Tuning a minibinder against an Enterococcus YxeA family protein

The target is a YxeA family protein from Enterococcus, or possibly one domain of it.

Target sequence: MLAIKKFMLSLGFFGLLYGGIAYMVYPQTYYVKVTQNGELCNSRIGYKSYYYKVKGYDSNGNEKKIDFSIHPYLNRPIKKNAYLKIIYNNLKQVTTYKEVKKKEVPQKVLNKIKTNYKPANN

The site includes a largely hydrophobic helical stretch near the target's N-terminus, bearing Phe7, Phe14, Tyr18 and Ile21. It also takes in a strand running from Thr95 to Glu99, and loops that present His71, Leu74, Arg76, Leu91 and Lys92.

Starting sequence of the 94-residue minibinder: SEEERLKRAQKRFLLRLLVSFIRRLDRIRRESIEKYRRQMEIYERDERERGRMSEEEEERRYREREHPVYNPEMHEILRRIKRGAVRIHDALVD

Computed backbone of the complex, before any changes:
Amino acid sequence: MLAIKKFMLSLGFFGLLYGGIAYMVYPQTYYVKVTQNGELCNSRIGYKSYYYKVKGYDSNGNEKKIDFSIHPYLNRPIKKNAYLKIIYNNLKQVTTYKEVKKKEVPQKVLNKIKTNYKPANN
Amino acid sequence: SEEERLKRAQKRFLLRLLVSFIRRLDRIRRESIEKYRRQMEIYERDERERGRMSEEEEERRYREREHPVYNPEMHEILRRIKRGAVRIHDALVD
Repeated sequence: MLAIKKFMLSLGFFGLLYGGIAYMVYPQTYYVKVTQNGELCNSRIGYKSYYYKVKGYDSNGNEKKIDFSIHPYLNRPIKKNAYLKIIYNNLKQVTTYKEVKKKEVPQKVLNKIKTNYKPANN
Repeated sequence: SEEERLKRAQKRFLLRLLVSFIRRLDRIRRESIEKYRRQMEIYERDERERGRMSEEEEERRYREREHPVYNPEMHEILRRIKRGAVRIHDALVD
């Protein structure tokens, strides 16, 4: 009886481990309008690169604060007012980004961007 | 006897799950590294061709490309989790 309970608890634990990994690697898509220039600073790999802190929106309009650095070997800043499609997971955070045309951005996201735009006064 | 055989069978099954979990972590890490490597190869190719491209072609390739973001801390997190799982496996075998 006690050994069976311990075995069932162990199975539950592995279920949580496998579910946790699935949650952490599940790809999420966010759309961003880049409204500020990147800040050139030291990257995690020791080279200077452009750093961005942005507000991204999923296809349902849910907001997420996202930060990432451009890979220093690419060293091309993102064009101001460009729209990005960002792939994110909870393990790696931003994994890739791609510039997209405004028409490729879901309308619900475009509406949220318009509502939440803040002029750069500070 | 019978209870001891059941306990040994349960332990073997849990060890198999743990090995499978370790292999899954390794696969996730290897696939991430391979994806990053492929993305950097495309970048290196485009840099070699830079002098032969028009400005329009360079911009088109930039827009069509997924740009990599490198985060080595996440690979280290996966290594630490794997190391812990291996330690648990070794303790259960002993």

The binder's helix 1 lies along the hydrophobic stretch and continues to the loop around target His71. Helix 2 meets target Arg76 and Glu99, the following loop pairs with the target strand, and helix 3 rests against target Leu91. All structures and binding effects described here come from computation, not experiment. Each mutant is built from and compared with the reference, the best design so far, and every mutation is in the binder.

1. What does Glu58→Lys/Arg63→Asp, a pair of charge reversals in helix 2, do to the starting design? Result: predicted affinity decreases, and the reference stays. Position 58 has no lasting target contact in either form. Arg63 lies against target Glu99, and Asp63 puts a negative charge beside that acid, which may outweigh its new salt bridge to target Lys79. The effects of the two mutations cannot be separated.

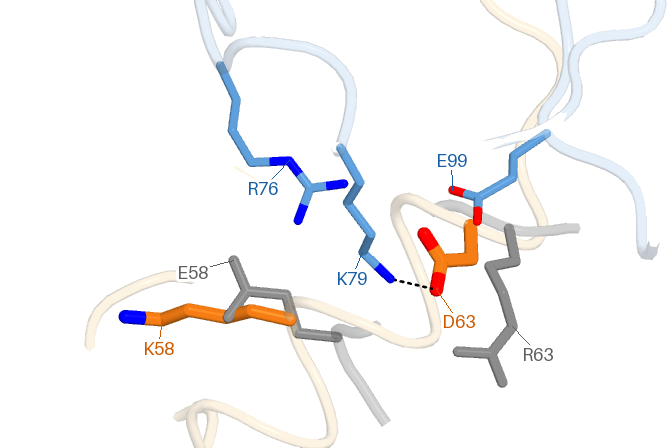
Arg63→Asp and Glu58→Lys are shown with target Arg76, Lys79 and Glu99, with old side chains in gray, new ones in orange and target residues in blue. Each close-up shows one of several predicted models, with close polar atoms joined by dashes; only those that persist from model to model count as bonds in the text.

2. How does Leu18→Phe fare in helix 1? Result: predicted binding is about the same, and the mutation is not kept. Both side chains rest against target Phe14. The ring finds no additional partner, so leucine seems to supply all the hydrophobic contact that is useful here.

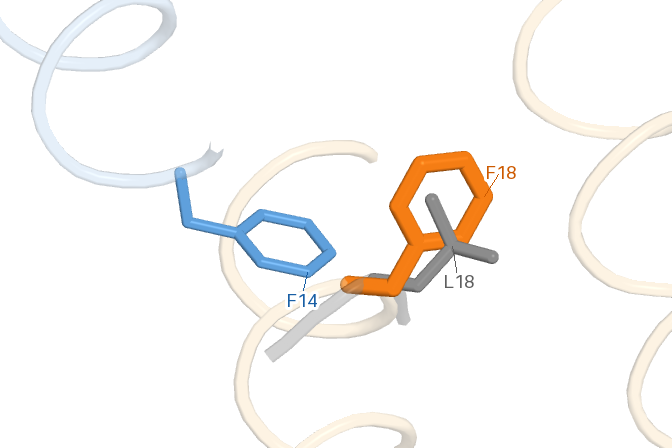
Leu18→Phe is shown beside target Phe14.

3. What follows from Ser20→Tyr, further along the same helix? Result: the modelled interaction gets weaker. Ser20 hydrogen-bonds to target Tyr18, whereas Tyr20 only leans against it. A small polar side chain apparently serves this spot better than a second ring.

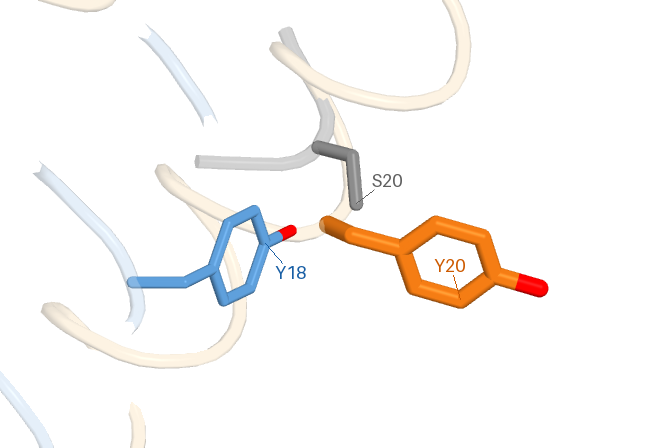
Ser20→Tyr is shown beside target Tyr18.

4. Does Phe13→Ile in helix 1 make a difference? Result: predicted affinity is essentially unchanged, and the reference keeps Phe13. The phenylalanine spans target Phe7 and Leu11, while isoleucine reaches only Phe7. This suggests that the Leu11 contact contributes little.

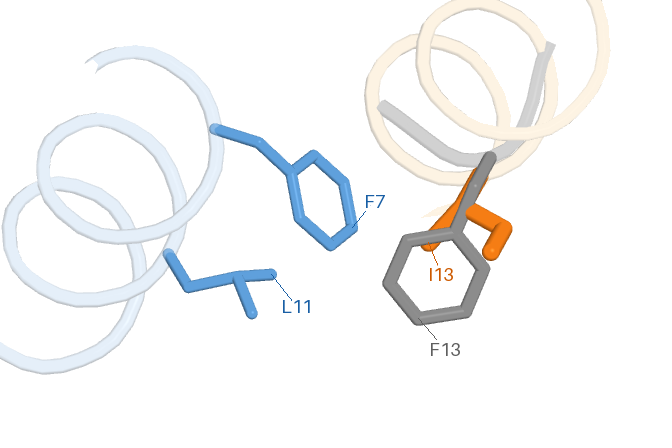
Phe13→Ile is shown with target Phe7 and Leu11.

5. What happens with Val69→Met in the binder's loop? Result: predicted binding is far weaker. Val69 nestles among target Phe68, Val94, Thr95 and Tyr97, and its backbone hydrogen-bonds to that of Thr95. The mutant cannot be placed reliably on the target, so its contacts are unknown. Short, β-branched valine favors an extended backbone and may fit this niche in a way that a longer side chain cannot.

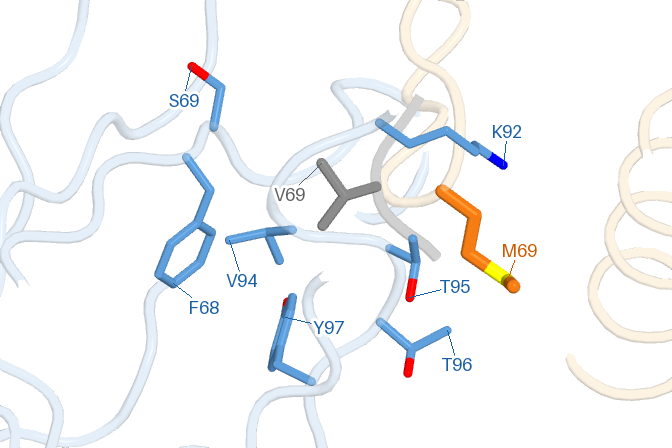
Val69→Met, laid onto the earlier design's pose, is shown with target residues including Phe68, Val94, Thr95 and Tyr97.

6. How does Tyr36→Thr/His67→Leu, which alters both helix 1 and the loop, compare? Result: it comes out behind in the prediction. Tyr36 touches and hydrogen-bonds to target His71, while Thr36 has no stable partner. His67 pairs its backbone with target Tyr97, but the binder shifts in the mutant, and Leu67 pairs with target Thr95 instead, also touching Ile70, Val94 and Tyr97. Either the lost His71 contact or the altered strand pairing could be responsible.

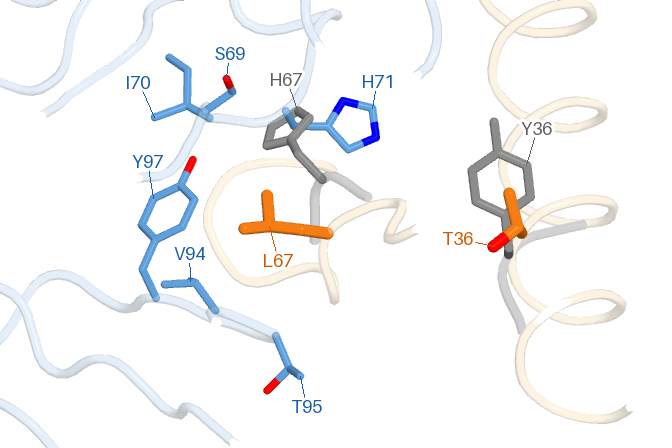
His67→Leu and Tyr36→Thr are shown near target His71, Thr95 and Tyr97, with the old binder laid onto the new pose.

7. What does Pro68→Tyr do in the loop? Result: predicted affinity increases, and this mutant becomes the reference. Pro68 touches target Leu74, whereas Tyr68 lies against target Lys92 and hydrogen-bonds to it. Binder Ser32 loses its own bond to that lysine, while binder Glu66 gains one to target Thr96. The benefit may come from the new contacts, from freeing the backbone of proline's constraint, or from both.

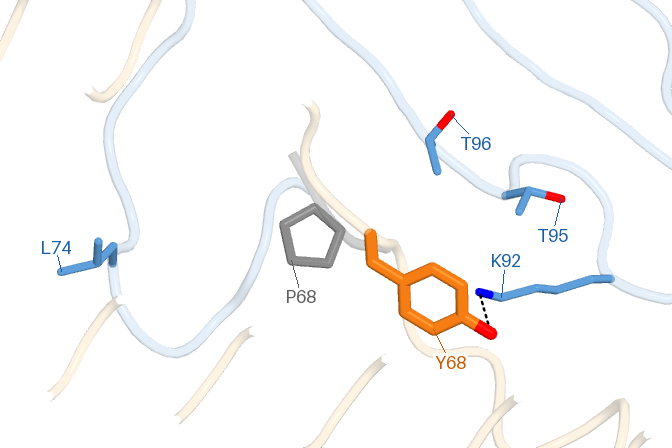
Pro68→Tyr is shown with target Leu74, Lys92, Thr95 and Thr96.

8. With Tyr68 in place, what is the effect of His67→Tyr next door? Result: predicted affinity is lower. Tyr67 preserves the packing and backbone pairing with target Tyr97 and also reaches target Leu74. However, binder Tyr43 loses its contact with Leu74, and binder Glu59 loses its salt bridge to target Arg76. The larger ring may be unsettling its neighbors.

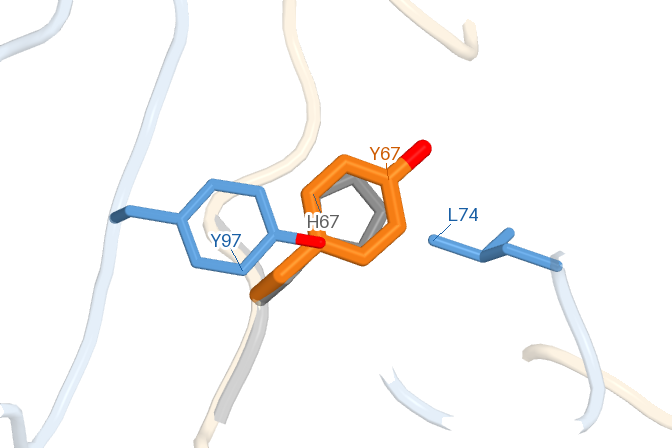
His67→Tyr is shown with target Leu74 and Tyr97.

9. What about Tyr68→Asn, a smaller polar residue in the loop? Result: the modelled interaction gets weaker, so Tyr68 stays. Asn68 gives up the hydrogen bond and packing with target Lys92 and only grazes target His71, Thr95 and Thr96. The tyrosine side chain therefore seems to contribute something beyond the mere removal of proline.

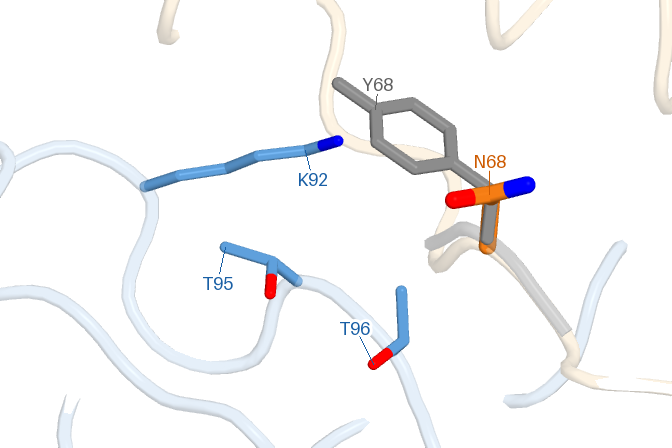
Tyr68→Asn is shown with target Lys92, Thr95 and Thr96.

10. How does the loop respond to His67→Trp? Result: predicted affinity decreases. Trp67 retains histidine's interactions with target Tyr97 and adds contacts with target His71 and Leu74, while binder Tyr43 parts from His71. As with tyrosine here, a larger ring touches more of the target but may compete with residues already there.

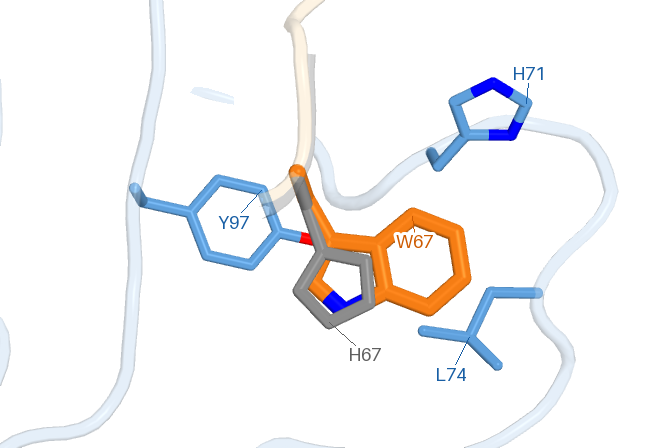
His67→Trp is shown with target His71, Leu74 and Tyr97.

11. Where does Arg63→Tyr/Val69→Tyr, with new rings in helix 2 and the loop, leave the design? Result: it comes out far behind in the prediction. Tyr63 still touches target Glu99, adds Leu74, Ile78 and Lys79, and hydrogen-bonds to the Lys79 backbone. Tyr69 keeps the backbone pairing with target Thr95 but loses valine's packing against Val94, Thr95 and Tyr97, along with a hydrogen bond to target Lys92. Given mutant 5, position 69 is the likelier cause, although this pair does not isolate it.

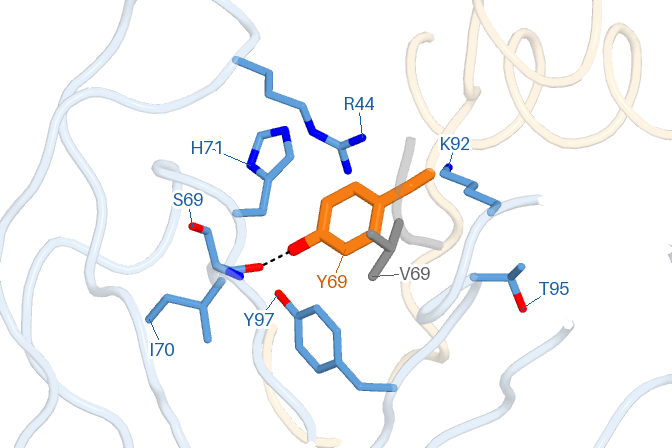
Val69→Tyr is shown with target residues including His71, Lys92, Thr95 and Tyr97.

12. What comes of Leu25→Tyr in helix 1? Result: predicted affinity is much lower. Both residues touch target Ile21, but binder Asn71 and Ile77 lose their packing against target Lys92 and Leu91, respectively. A bulkier, more polar side chain may sit poorly against isoleucine and disturb the fit elsewhere, though the contacts only partly explain so large a drop.

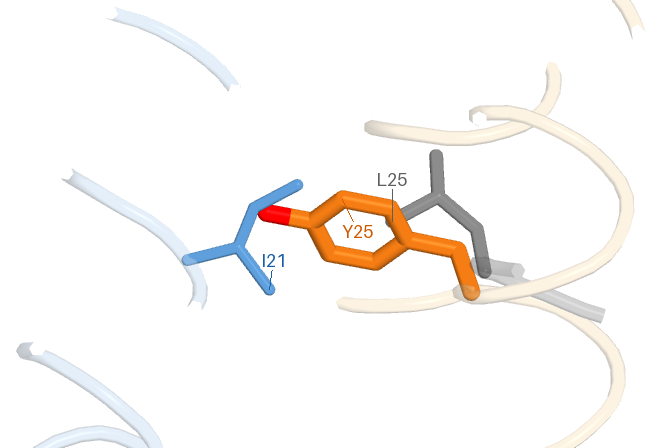
Leu25→Tyr is shown beside target Ile21.

13. How does Ser32→Asp, which adds a charge to helix 1, fare? Result: predicted binding is stronger, and the new reference carries Asp32 along with Tyr68. Ser32 has had no lasting target contact since Tyr68 arrived. Asp32 lies against target Lys92 and forms a salt bridge with it, and this pairing of opposite charges probably explains the gain. Binder Ile28 and Tyr68 also pick up contacts with target Ile21 and Thr96, respectively.

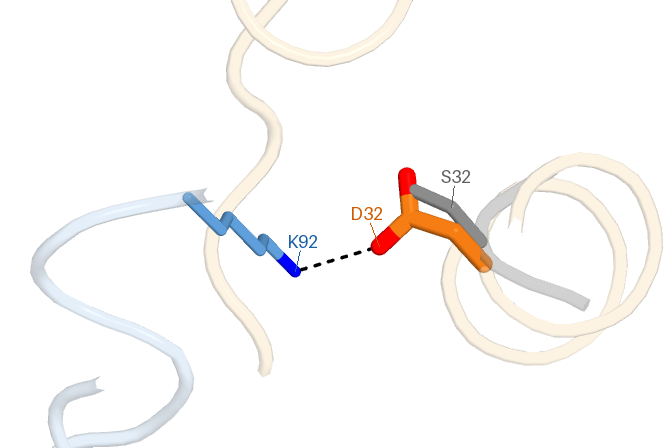
Ser32→Asp is shown beside target Lys92.

14. What is the effect of Gln10→Ile/Phe21→Met, both in helix 1? Result: the modelled interaction gets much weaker. Ile10 touches target Phe7 just as glutamine does. Met21 still meets target Leu17 and Ile21 but loses the packing and backbone hydrogen bond to target Tyr18, and binder Leu17 also loses its backbone bond to that tyrosine. Removal of the Phe21 ring is the more plausible cause, but neither mutation is tested alone.

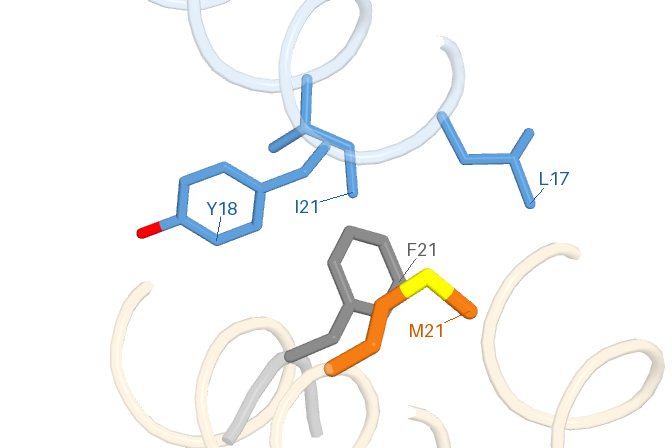
Phe21→Met is shown with target Leu17, Tyr18 and Ile21.

15. What does Met40→Ile/Glu58→Ala do in helices 1 and 2? Result: predicted affinity is higher, and both mutations join the reference. Met40 rests on target His71 and Tyr73, whereas Ile40 only brushes His71. Glu58, which by now forms a salt bridge with target Arg76, gives way to an alanine with no stable partner. These lost contacts do not explain the gain, and neither mutation can be credited separately.

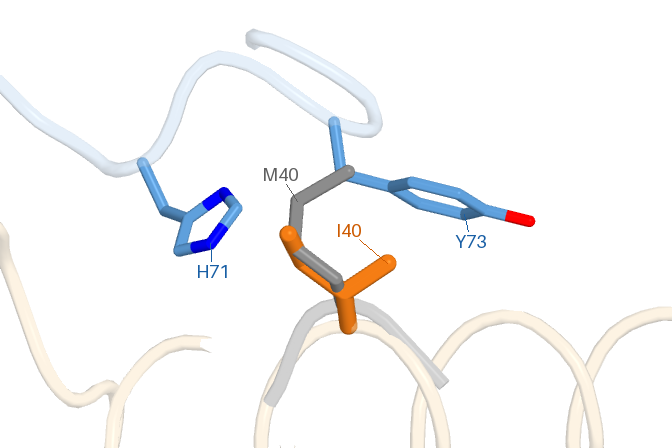
Met40→Ile is shown with target His71 and Tyr73.

16. Does His75→Asn in helix 3 make a difference? Result: predicted affinity decreases sharply. Neither residue stays in contact with the target, so there is no direct explanation. Among other changes, binder Tyr68 loses contact with target Thr95 and Thr96, and binder Tyr62 with target Leu74. Asparagine is a relatively poor helix former and might alter how helix 3 supports the loop.

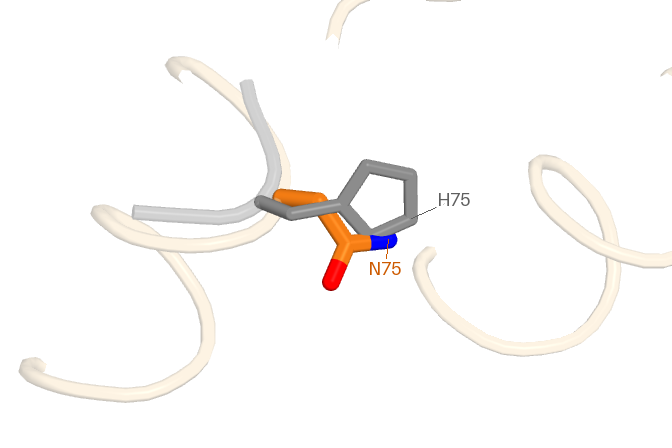
His75→Asn is shown with no target residue near enough to be drawn.

17. What happens with Ile77→Val, also in helix 3? Result: the mutant comes out about level in the prediction, and Ile77 is retained. Isoleucine sits against target Leu91, which the shorter valine scarcely reaches. That particular contact appears to matter little.

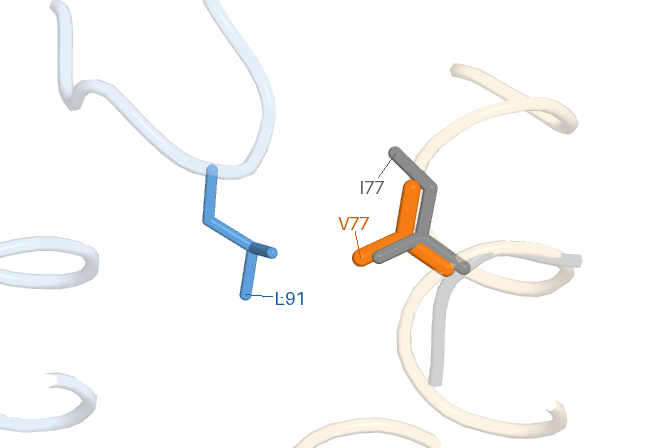
Ile77→Val is shown beside target Leu91.

18. How does His67→Tyr fare now that the reference also has Asp32, Ile40 and Ala58? Result: predicted binding is again weaker. Tyr67 keeps its pairing with target Tyr97 and adds Leu74, and binder Tyr62 gains a hydrogen bond to target Arg76. Yet binder Tyr43, Tyr68 and Tyr70 lose contact with target His71, Thr95 and Ile45, respectively. The losses differ from those of mutant 8, but they too suggest that extra bulk here disturbs the surrounding interface.

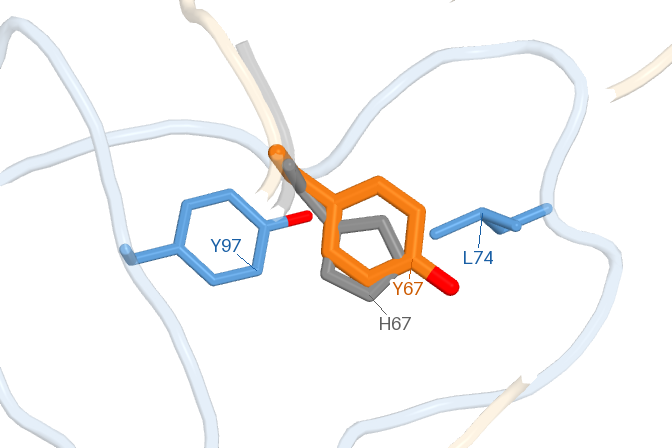
His67→Tyr is shown alongside target Leu74 and Tyr97.

The best design overall is mutant 15, which carries Ser32→Asp/Met40→Ile/Glu58→Ala/Pro68→Tyr. Its predicted binding is far stronger than that of the start, and its interface is modelled with confidence.

Final sequence: SEEERLKRAQKRFLLRLLVSFIRRLDRIRREDIEKYRRQIEIYERDERERGRMSEEEAERRYREREHYVYNPEMHEILRRIKRGAVRIHDALVD

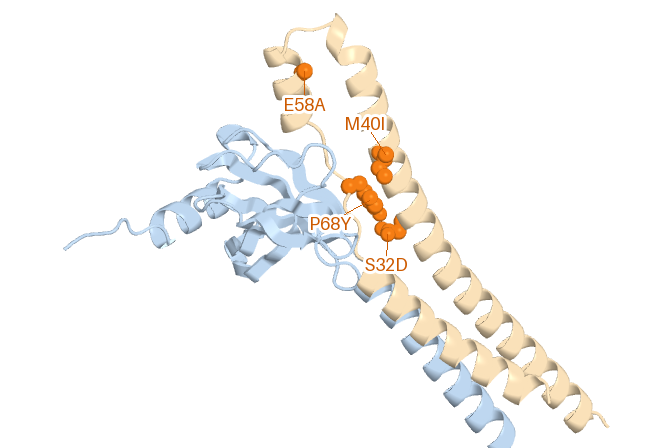
The whole final complex is shown with the target in pale blue, the binder in pale orange and the side chains that differ from the start as orange spheres.

What does this target want from a binder? The predictions favor a loop that pairs its backbone with target Thr95 and Tyr97, with a compact, branched valine at binder position 69 and histidine at 67. They also favor engaging target Lys92 through a hydrogen-bonding tyrosine at 68 and an acidic side chain at 32. Along the target's hydrophobic helix, they favor a small hydrogen-bonding residue at binder position 20, leucine at 25 and probably an aromatic ring at 21. Binder Ile40 and Ala58 are favored as a pair, for reasons the contacts leave open, while positions 13, 18 and 77 tolerate the hydrophobic swaps tried.

The predictions argue against larger side chains at binder positions 20, 25, 67 and 69, and possibly against an acid at 63, beside target Glu99. They also favor keeping binder His75 over asparagine, even though it has no lasting contact with the target.